Q: The target is the bacterial UPF0339 protein PA0329: MAAKFHLKKAKDGQFHFNLHAANGEIILTSELYKAKDSALGGIESVRKNSQRDGAFEVKPANNGKFHFVLKATNGQVVGQSQLYASQANAEAGVQSVKRATPEAGLSDES

The starting nanobody, numbered sequentially, is: DVQLQESGGGLVQAGGSLRLSCAASGSIDFDTPKGWWRQAPGKEREFVARIGLGGRIELADSVKGRFTISIDSAENTLALQMNRLKPEDTAVYYCFALFRDEYWGQGTQVTVSS

In silico complex, binder last:
Amino acid sequence: MAAKFHLKKAKDGQFHFNLHAANGEIILTSELYKAKDSALGGIESVRKNSQRDGAFEVKPANNGKFHFVLKATNGQVVGQSQLYASQANAEAGVQSVKRATPEAGLSDES
Amino acid sequence: DVQLQESGGGLVQAGGSLRLSCAASGSIDFDTPKGWWRQAPGKEREFVARIGLGGRIELADSVKGRFTISIDSAENTLALQMNRLKPEDTAVYYCFALFRDEYWGQGTQVTVSS
Repeated sequence: MAAKFHLKKAKDGQFHFNLHAANGEIILTSELYKAKDSALGGIESVRKNSQRDGAFEVKPANNGKFHFVLKATNGQVVGQSQLYASQANAEAGVQSVKRATPEAGLSDES
Repeated sequence: DVQLQESGGGLVQAGGSLRLSCAASGSIDFDTPKGWWRQAPGKEREFVARIGLGGRIELADSVKGRFTISIDSAENTLALQMNRLKPEDTAVYYCFALFRDEYWGQGTQVTVSS
């Protein structure tokens, strides 16, 4: 199974996407977008920025857990990870996103 | 997994104020896209306010200057402060959050009387 972006339409008509690793695990989630073209632009922003040094920031979350965000060059957050039990696990998740995005296709489920 | 619970609704006179709260349970904190929608009887659910990834705030034009959205990270709650309420603000108000999928609360009734 290859890595994939899954583009989805929410109940309120807005769009969002998840990045799935090759094993099916969701490793990055998106913003809500009012237009489909904006969500598609977000997918391309994730592809580009995930290959840029310094684009990821690993952050503490509540309950002693960790997550990371992926930023565009203008500082906007374009994606965020699941919660991880440790900083080391979150950093491994960053590497999973970097490996997944160059080859990830698109599943348009909207 | 994630459950959202609204509170703070009720009956208020026009010009009055209410503060809605939304508590989250489960594996989510409010660093995800989250916000408030509302639905008046016989109408479509409409956007009210959102805090997006990175903390960007968006308000519907109809509530700008009157409503404020905020987070209490210590309590893991999302709040909507509603000032200068009007009868047209009468609706069921829903909290939502997006983490992999969308999650919605059960809704809380806000009724604004003249």

A: The structures here are modelled, so every effect on binding is a prediction rather than a measurement.

Q: If p.Gly52Thr + p.Phe96Val were made, would predicted binding suffer?

A: No, it would hold steady. CDR2 position 52 only grazes target Glu31 either way. In CDR3, the smaller valine gives up Phe96's contact with target Leu32, suggesting that contact is dispensable. The starting sequence remains the working design.

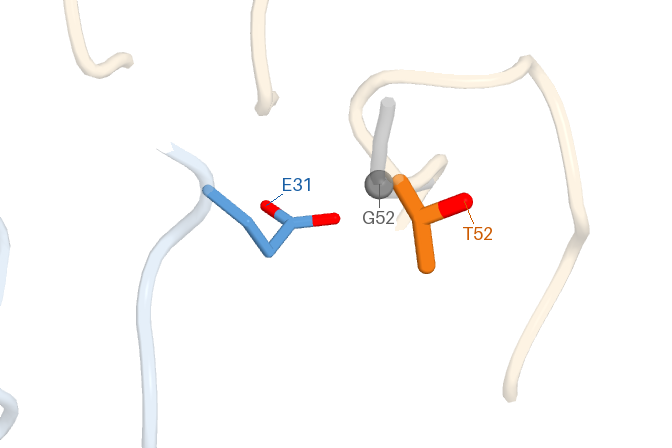
p.Gly52Thr beside target Glu31, with old side chains gray, new ones orange and target residues blue. Only one of the repeated predictions is pictured each time, with dashes for its possible hydrogen bonds; the text goes by what most predictions agree on, which may be fewer bonds.

Q: Does p.Asp31Ser + p.Leu98Ser weaken or strengthen the modelled association?

A: It weakens it greatly. CDR1's Asp31 lay against target His67, and CDR3's Leu98 against target His16 and Leu32. The variant cannot be placed reliably, so whether losing the charge or the hydrophobic bulk matters more is unclear.

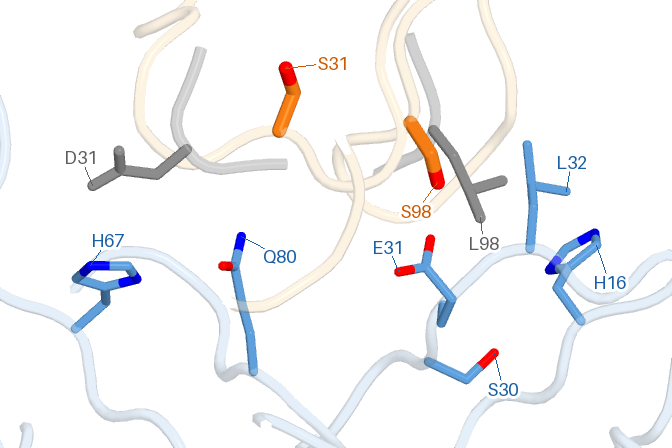
p.Asp31Ser + p.Leu98Ser laid onto the earlier pose, near target His16, Leu32 and His67.

Q: Does predicted binding rise after p.Asp29Pro + p.Arg100Gln?

A: Yes, sharply, and this becomes the working design. In CDR1, Asp29 only brushed target Ala61 and Asn62, whereas proline rests against target His67 and Leu83. Binder Ile28 and Phe30 gain backbone hydrogen bonds to target Asn62, perhaps because proline stiffens the loop. In CDR3, Gln100 keeps arginine's contact with target Ile26 and backbone bond to Asn18, loses the bond to Gln82, and adds a backbone bond to Thr29. The two mutations' shares cannot be separated.

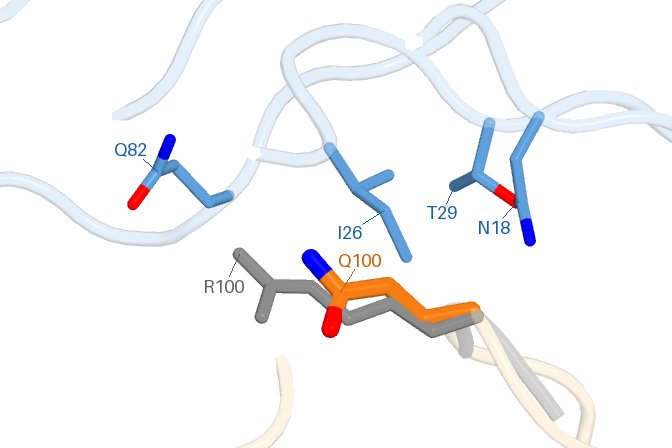
p.Arg100Gln among target Asn18, Ile26, Thr29 and Gln82.

Q: How does p.Gly52Lys + p.Leu53Phe alter the modelled interaction?

A: It leaves it about the same, and neither is kept. Lys52 still only skims target Glu31. Next door in CDR2, Phe53 covers leucine's patch of target Glu31, Val77, Gly79 and Gln80 and reaches Ser30, but loses a backbone bond to Glu31. The ring appears to fit.

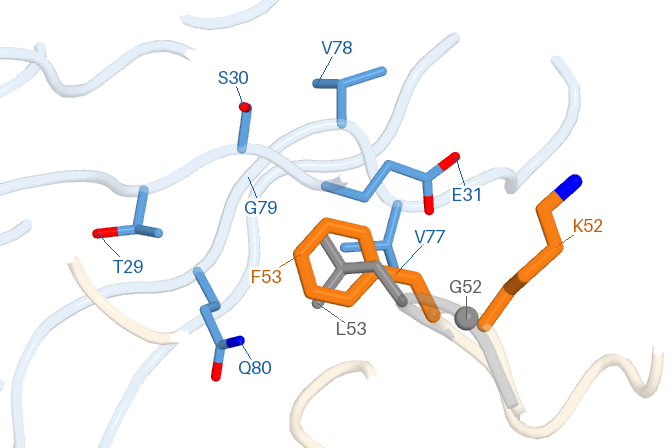
p.Leu53Phe + p.Gly52Lys near target Ser30, Glu31, Val77 and Gln80.

Q: Is p.Ser27Ala + p.Leu53Ile a predicted upgrade over the working design?

A: No, it's a large downgrade. CDR1's Ser27 was only faintly in touch with target Lys65 and Leu83, and alanine just brushes the latter. Ile53, branching nearer the backbone than leucine, misses target Gly79, while binder Phe30 stops leaning on target Asn62. These small changes hardly explain so large a drop.

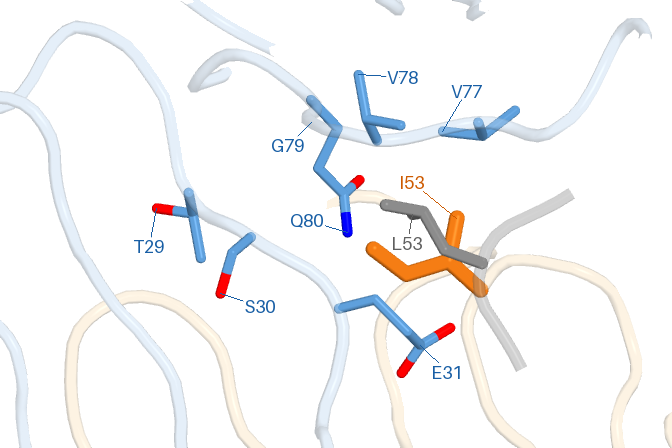
p.Leu53Ile near target Glu31, Val77, Gly79 and Gln80.

Q: Up, down or flat: predicted binding after p.Arg56Asn + p.Phe99Tyr?

A: Flat, so the working design stays. CDR2 position 56 has no stable contact here with either residue. In CDR3, Tyr99 stays against target Gln82 and hydrogen-bonds to Leu83's backbone, but loses phenylalanine's contacts with target Thr29 and Ser81, possibly an even trade.

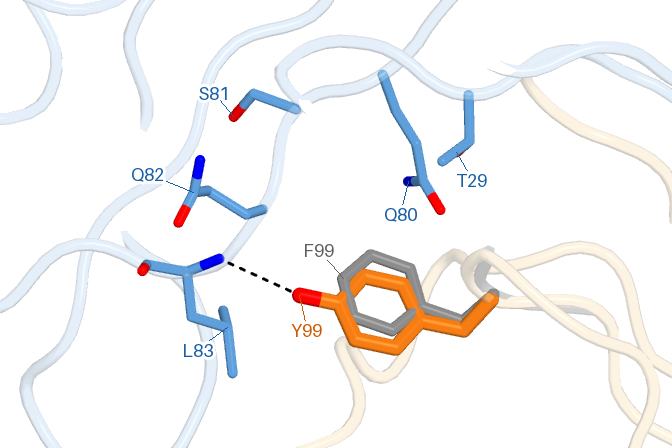
p.Phe99Tyr near target Thr29, Ser81, Gln82 and Leu83.

Q: Would p.Phe99Pro + p.Glu102Pro hurt predicted binding?

A: Yes, badly. Pro99 lacks the ring that lay against target Thr29, Ser81 and Gln82, and scarcely reaches the surface. Pro102 meets target His16 but gives up glutamate's contacts with Ala10 and Lys11, including a hydrogen bond to Lys11's backbone. Two prolines may also distort CDR3.

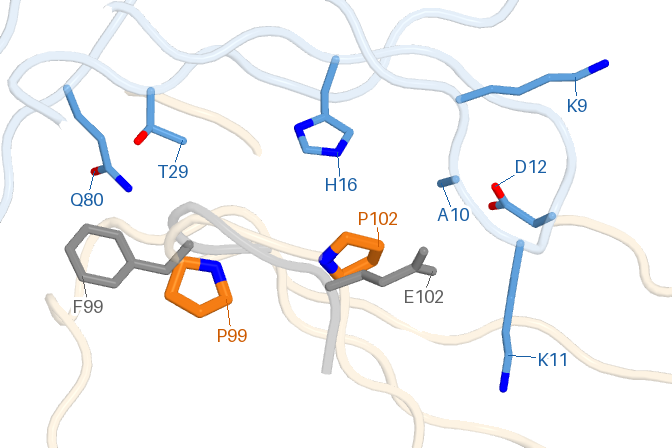
p.Phe99Pro + p.Glu102Pro near target Ala10, Lys11, His16 and Thr29.

Q: Does p.Pro29Gly + p.Leu98Phe strengthen or weaken the computed association?

A: It weakens it greatly. Gly29 loses proline's contacts with target His67 and Leu83, and its neighbours' backbone bonds to target Asn62 disappear, consistent with a floppier CDR1. Phe98 keeps leucine's partners, target His16 and Leu32, and adds Thr29, though the larger ring could carry its own cost.

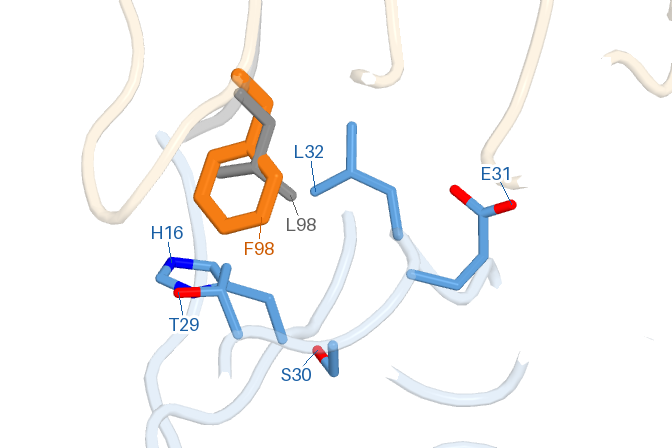
p.Leu98Phe among target His16, Thr29 and Leu32.

Q: Determine whether modelled binding rises after p.Ile28Leu + p.Pro29Thr.

A: No, it falls. Thr29 only grazes target His67 and Leu83, where proline sat snugly, and binder positions 28 and 30 lose their backbone bonds to target Asn62. This again suggests that proline holds CDR1 in shape, though Leu28 may contribute.

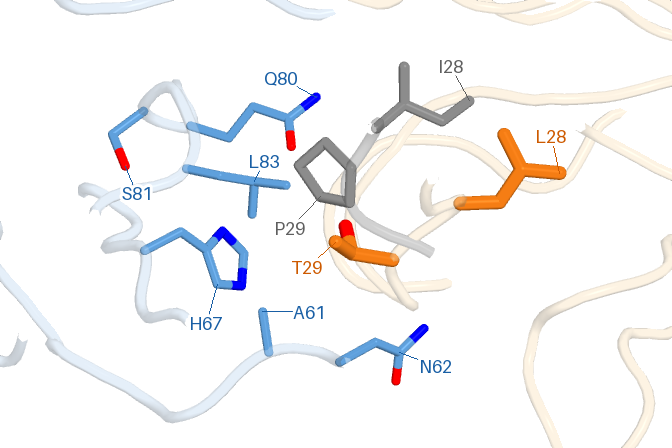
p.Pro29Thr + p.Ile28Leu near target Asn62, His67 and Leu83.

Q: State how p.Gln100Tyr + p.Asp101Trp alters the predicted interaction.

A: It is severely diminished. Gln100 bonded through the backbone to target Asn18 and Thr29, and Asp101 formed a salt bridge with target Lys8. Two bulky aromatics remove that charge and may crowd CDR3, but no dependable bound arrangement emerges to show this.

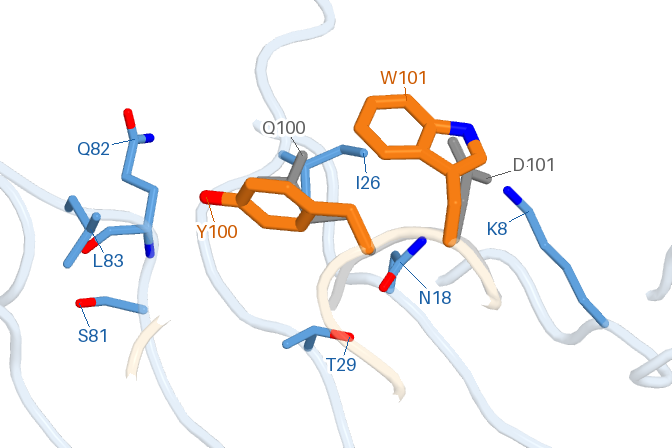
p.Gln100Tyr + p.Asp101Trp near target Lys8, Asn18, Ile26 and Thr29.

Q: Is p.Phe30Glu + p.Phe99Tyr an upgrade for predicted binding?

A: No, it's a sideways move and is not kept. CDR1's Glu30 still touches target Ala61 but loses phenylalanine's hold on Asn62, while Tyr99 again bonds to target Leu83's backbone. The salt bridge from binder Asp101 to target Lys8 goes too. New CDR1 contacts with target His67 and Gln80 may compensate.

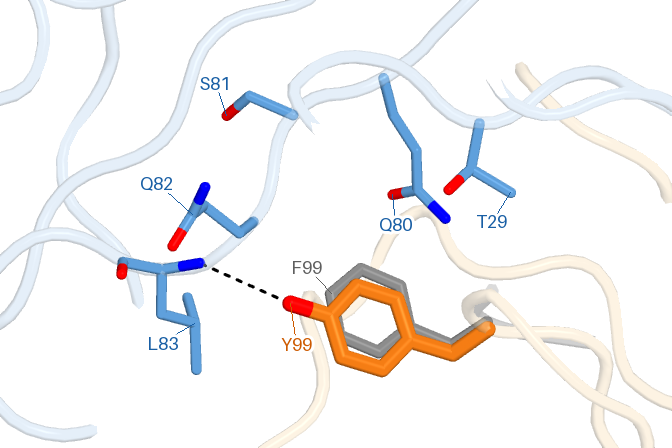
p.Phe99Tyr beside target Gln82 and Leu83.

Q: After p.Leu53Phe + p.Phe96His, is computed binding up, down or flat?

A: Up, and this becomes the working design. Phe53 adds target Ser30 to leucine's patch, this time keeping the backbone bond to Glu31. His96 largely withdraws from target Leu32, while framework Trp37 gains contact with that leucine and a hydrogen bond to target Asp12. Phe53 brought no net gain alongside Lys52, so the benefit may depend on this pairing.

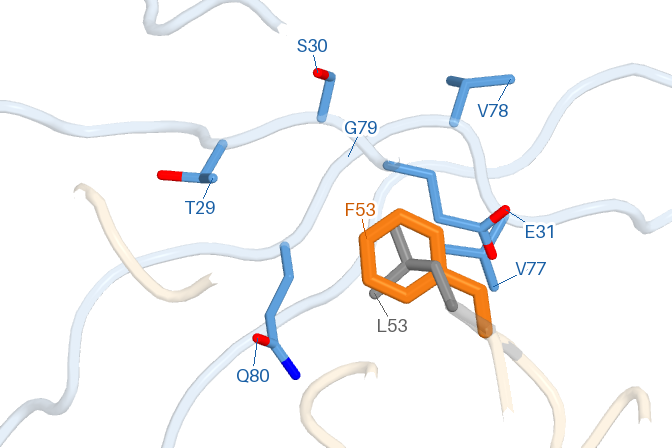
p.Leu53Phe near target Ser30, Glu31, Val77, Gly79 and Gln80.

Q: If p.Ile28Leu + p.Gln100His were made, would modelled binding suffer?

A: Yes, it would. Leu28 retains the backbone bond to target Asn62. His100 keeps the backbone bond to target Asn18 and the contact with Ile26, but loses glutamine's hydrogen bond to Ile26's backbone. A flexible amide may suit this spot better, although Leu28 has now featured in both designs that tried it without success.

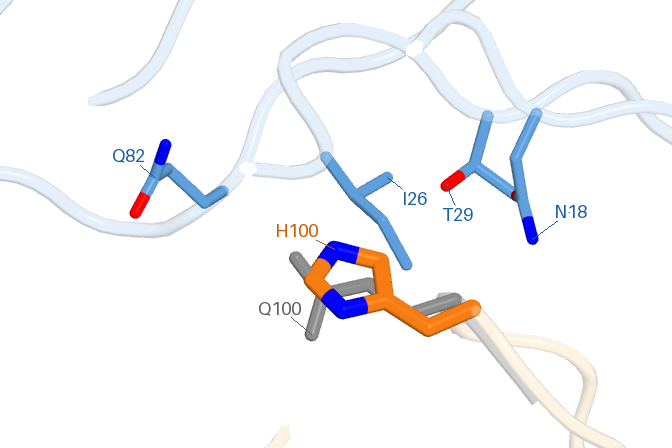
p.Gln100His beside target Asn18 and Ile26.

Q: Does p.Asp31Asn + p.Glu58Asn weaken or strengthen the predicted association?

A: It weakens it greatly. In the working design, Asp31 forms a salt bridge with target Lys59 and hydrogen bonds to His67 and Gln80, while CDR2's Glu58 pairs with target Lys34. The neutral asparagines lose all of these, so charge pairing probably matters. Binder Arg50 replaces Arg56 as the partner of target Glu31, without rescuing the design.

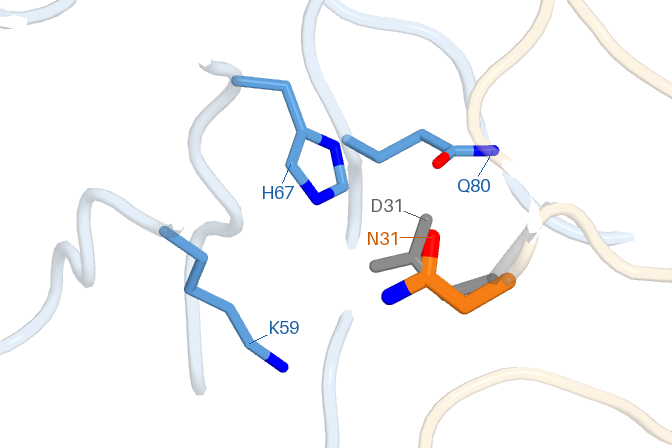
p.Asp31Asn near target Lys59, His67 and Gln80.

Q: Does computed binding rise with p.Ser27Ala + p.Asp31Tyr?

A: No, it falls steeply. Ala27 merely brushes target Leu83, much as serine did. Tyr31 finds no lasting contact, abandoning target Lys59, His67 and Gln80. That polar site seems to favor a small acid, but Ala27 also appeared in an earlier steep drop and may share the blame.

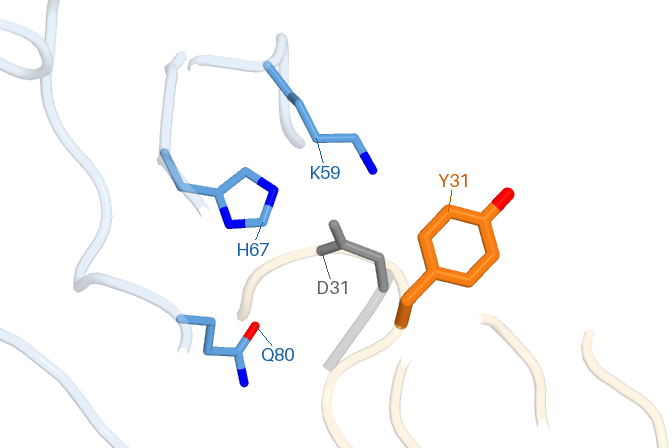
p.Asp31Tyr with target Lys59, His67 and Gln80.

Q: How does p.Ile28Phe + p.Arg50Gly change the modelled interaction?

A: It is diminished. Phe28 keeps the backbone bond to target Asn62, and its ring adds no contact. CDR2's Arg50 only skimmed target Glu31 and Leu32, and glycine loses even that. Binder Asp31 also drops its bond to target Gln80, so the cost may be indirect.

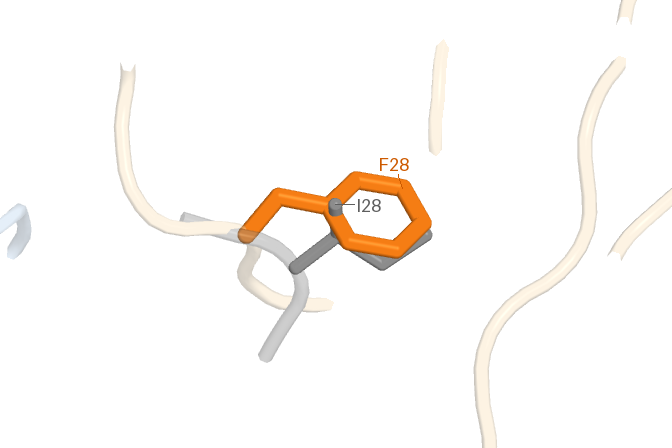
p.Ile28Phe, with no target residue close enough to be drawn.

Q: Is p.Gly52Lys + p.Phe99Tyr a predicted upgrade over the working design?

A: Yes, and both are carried forward. Lys52, like glycine, hardly touches target Glu31. Tyr99 keeps the contact with target Gln82 and adds the bond to Leu83's backbone. Phe99 had already lost its other contacts in this background, so the hydroxyl may now be a net gain. Both mutations appeared earlier in neutral pairs, and neither can take sole credit.

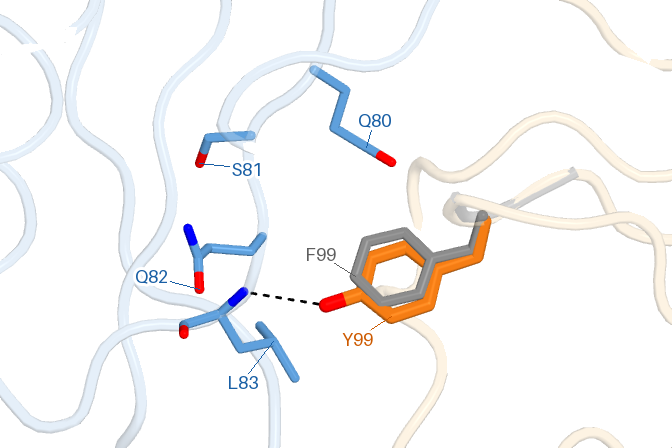
p.Phe99Tyr alongside target Gln80, Ser81, Gln82 and Leu83.

Q: Up, down or flat: predicted binding after p.Ser27Phe + p.Gln100Glu?

A: Down. Phe27 spreads over target Ala61, Asn62, Asn63 and Leu83, far beyond serine's reach, but binder Ile28 loses its bond to target Asn62 and binder Pro29 leaves target Leu83. Glu100 keeps glutamine's contacts with target Asn18 and Ile26, while binder Tyr99 slips off target Gln82. The ring may displace CDR1, or the added charge may be unwelcome.

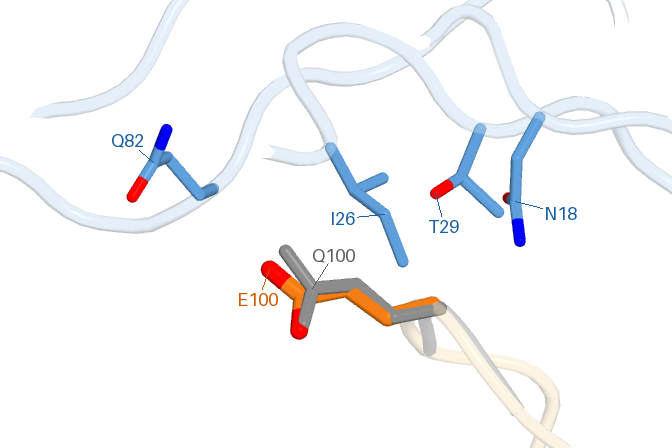
p.Gln100Glu near target Asn18, Ile26, Thr29 and Gln82.

Q: Would predicted binding suffer with p.Arg50Tyr + p.Gln100Tyr?

A: Yes, it would. Tyr50 exchanges arginine's hydrogen bond to target Gln14 for contact with Leu32. Tyr100 retains glutamine's contacts with target Asn18 and Ile26 and adds contacts and hydrogen bonds at Thr29 and Gln82. Apart from the lost Gln14 bond, the contacts offer no explanation for the decline.

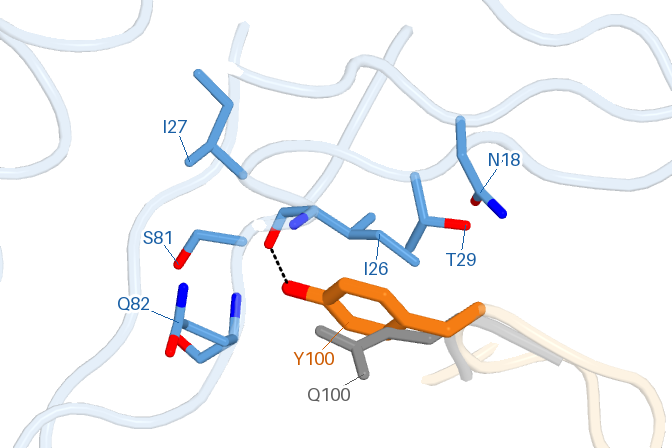
p.Gln100Tyr among target Asn18, Ile26, Thr29 and Gln82.

Q: Which design is best overall?

A: The one carrying p.Asp29Pro + p.Gly52Lys + p.Leu53Phe + p.Phe96His + p.Phe99Tyr + p.Arg100Gln. It is predicted to bind far better than the start, with a confidently modelled interface.

Its sequence is: DVQLQESGGGLVQAGGSLRLSCAASGSIPFDTPKGWWRQAPGKEREFVARIKFGGRIELADSVKGRFTISIDSAENTLALQMNRLKPEDTAVYYCHALYQDEYWGQGTQVTVSS

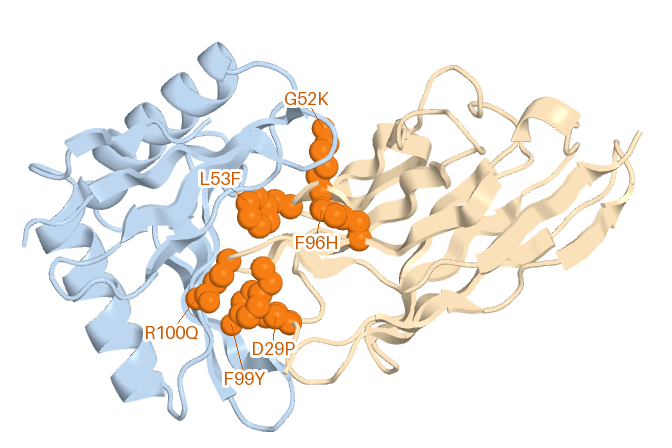
The whole final complex, with the target pale blue, the binder pale orange and side chains that differ from the start as orange spheres.

Q: What does this target want from a binder?

A: Mutations came in pairs, so single-position preferences are inferences. In CDR1, the predictions favor Pro29 against target Leu83, within a loop whose backbone bonds to target Asn62, and a small acid, Asp31, facing target Lys59, His67 and Gln80.

In CDR2, they favor Phe53 across target Ser30, Glu31, Val77, Gly79 and Gln80, with Glu58 opposite target Lys34 and Arg50 near target Gln14. In CDR3, they favor hydrophobic Leu98 on target His16 and Leu32, Tyr99 reaching target Gln82 and Leu83's backbone, and neutral Gln100 by target Asn18 and Ile26. Binder Glu102 and framework Trp37 and Trp104 cover target Ala10, Lys11 and Asp12.

Binder positions 52 and 96 appear tolerant. The predictions argue against removing the acids at 31 and 58, replacing Pro29, Arg50, Leu98 or Gln100, altering Ser27 or Ile28, using isoleucine at 53, or putting prolines at 99 and 102. Extra contacts alone do not assure better predicted binding.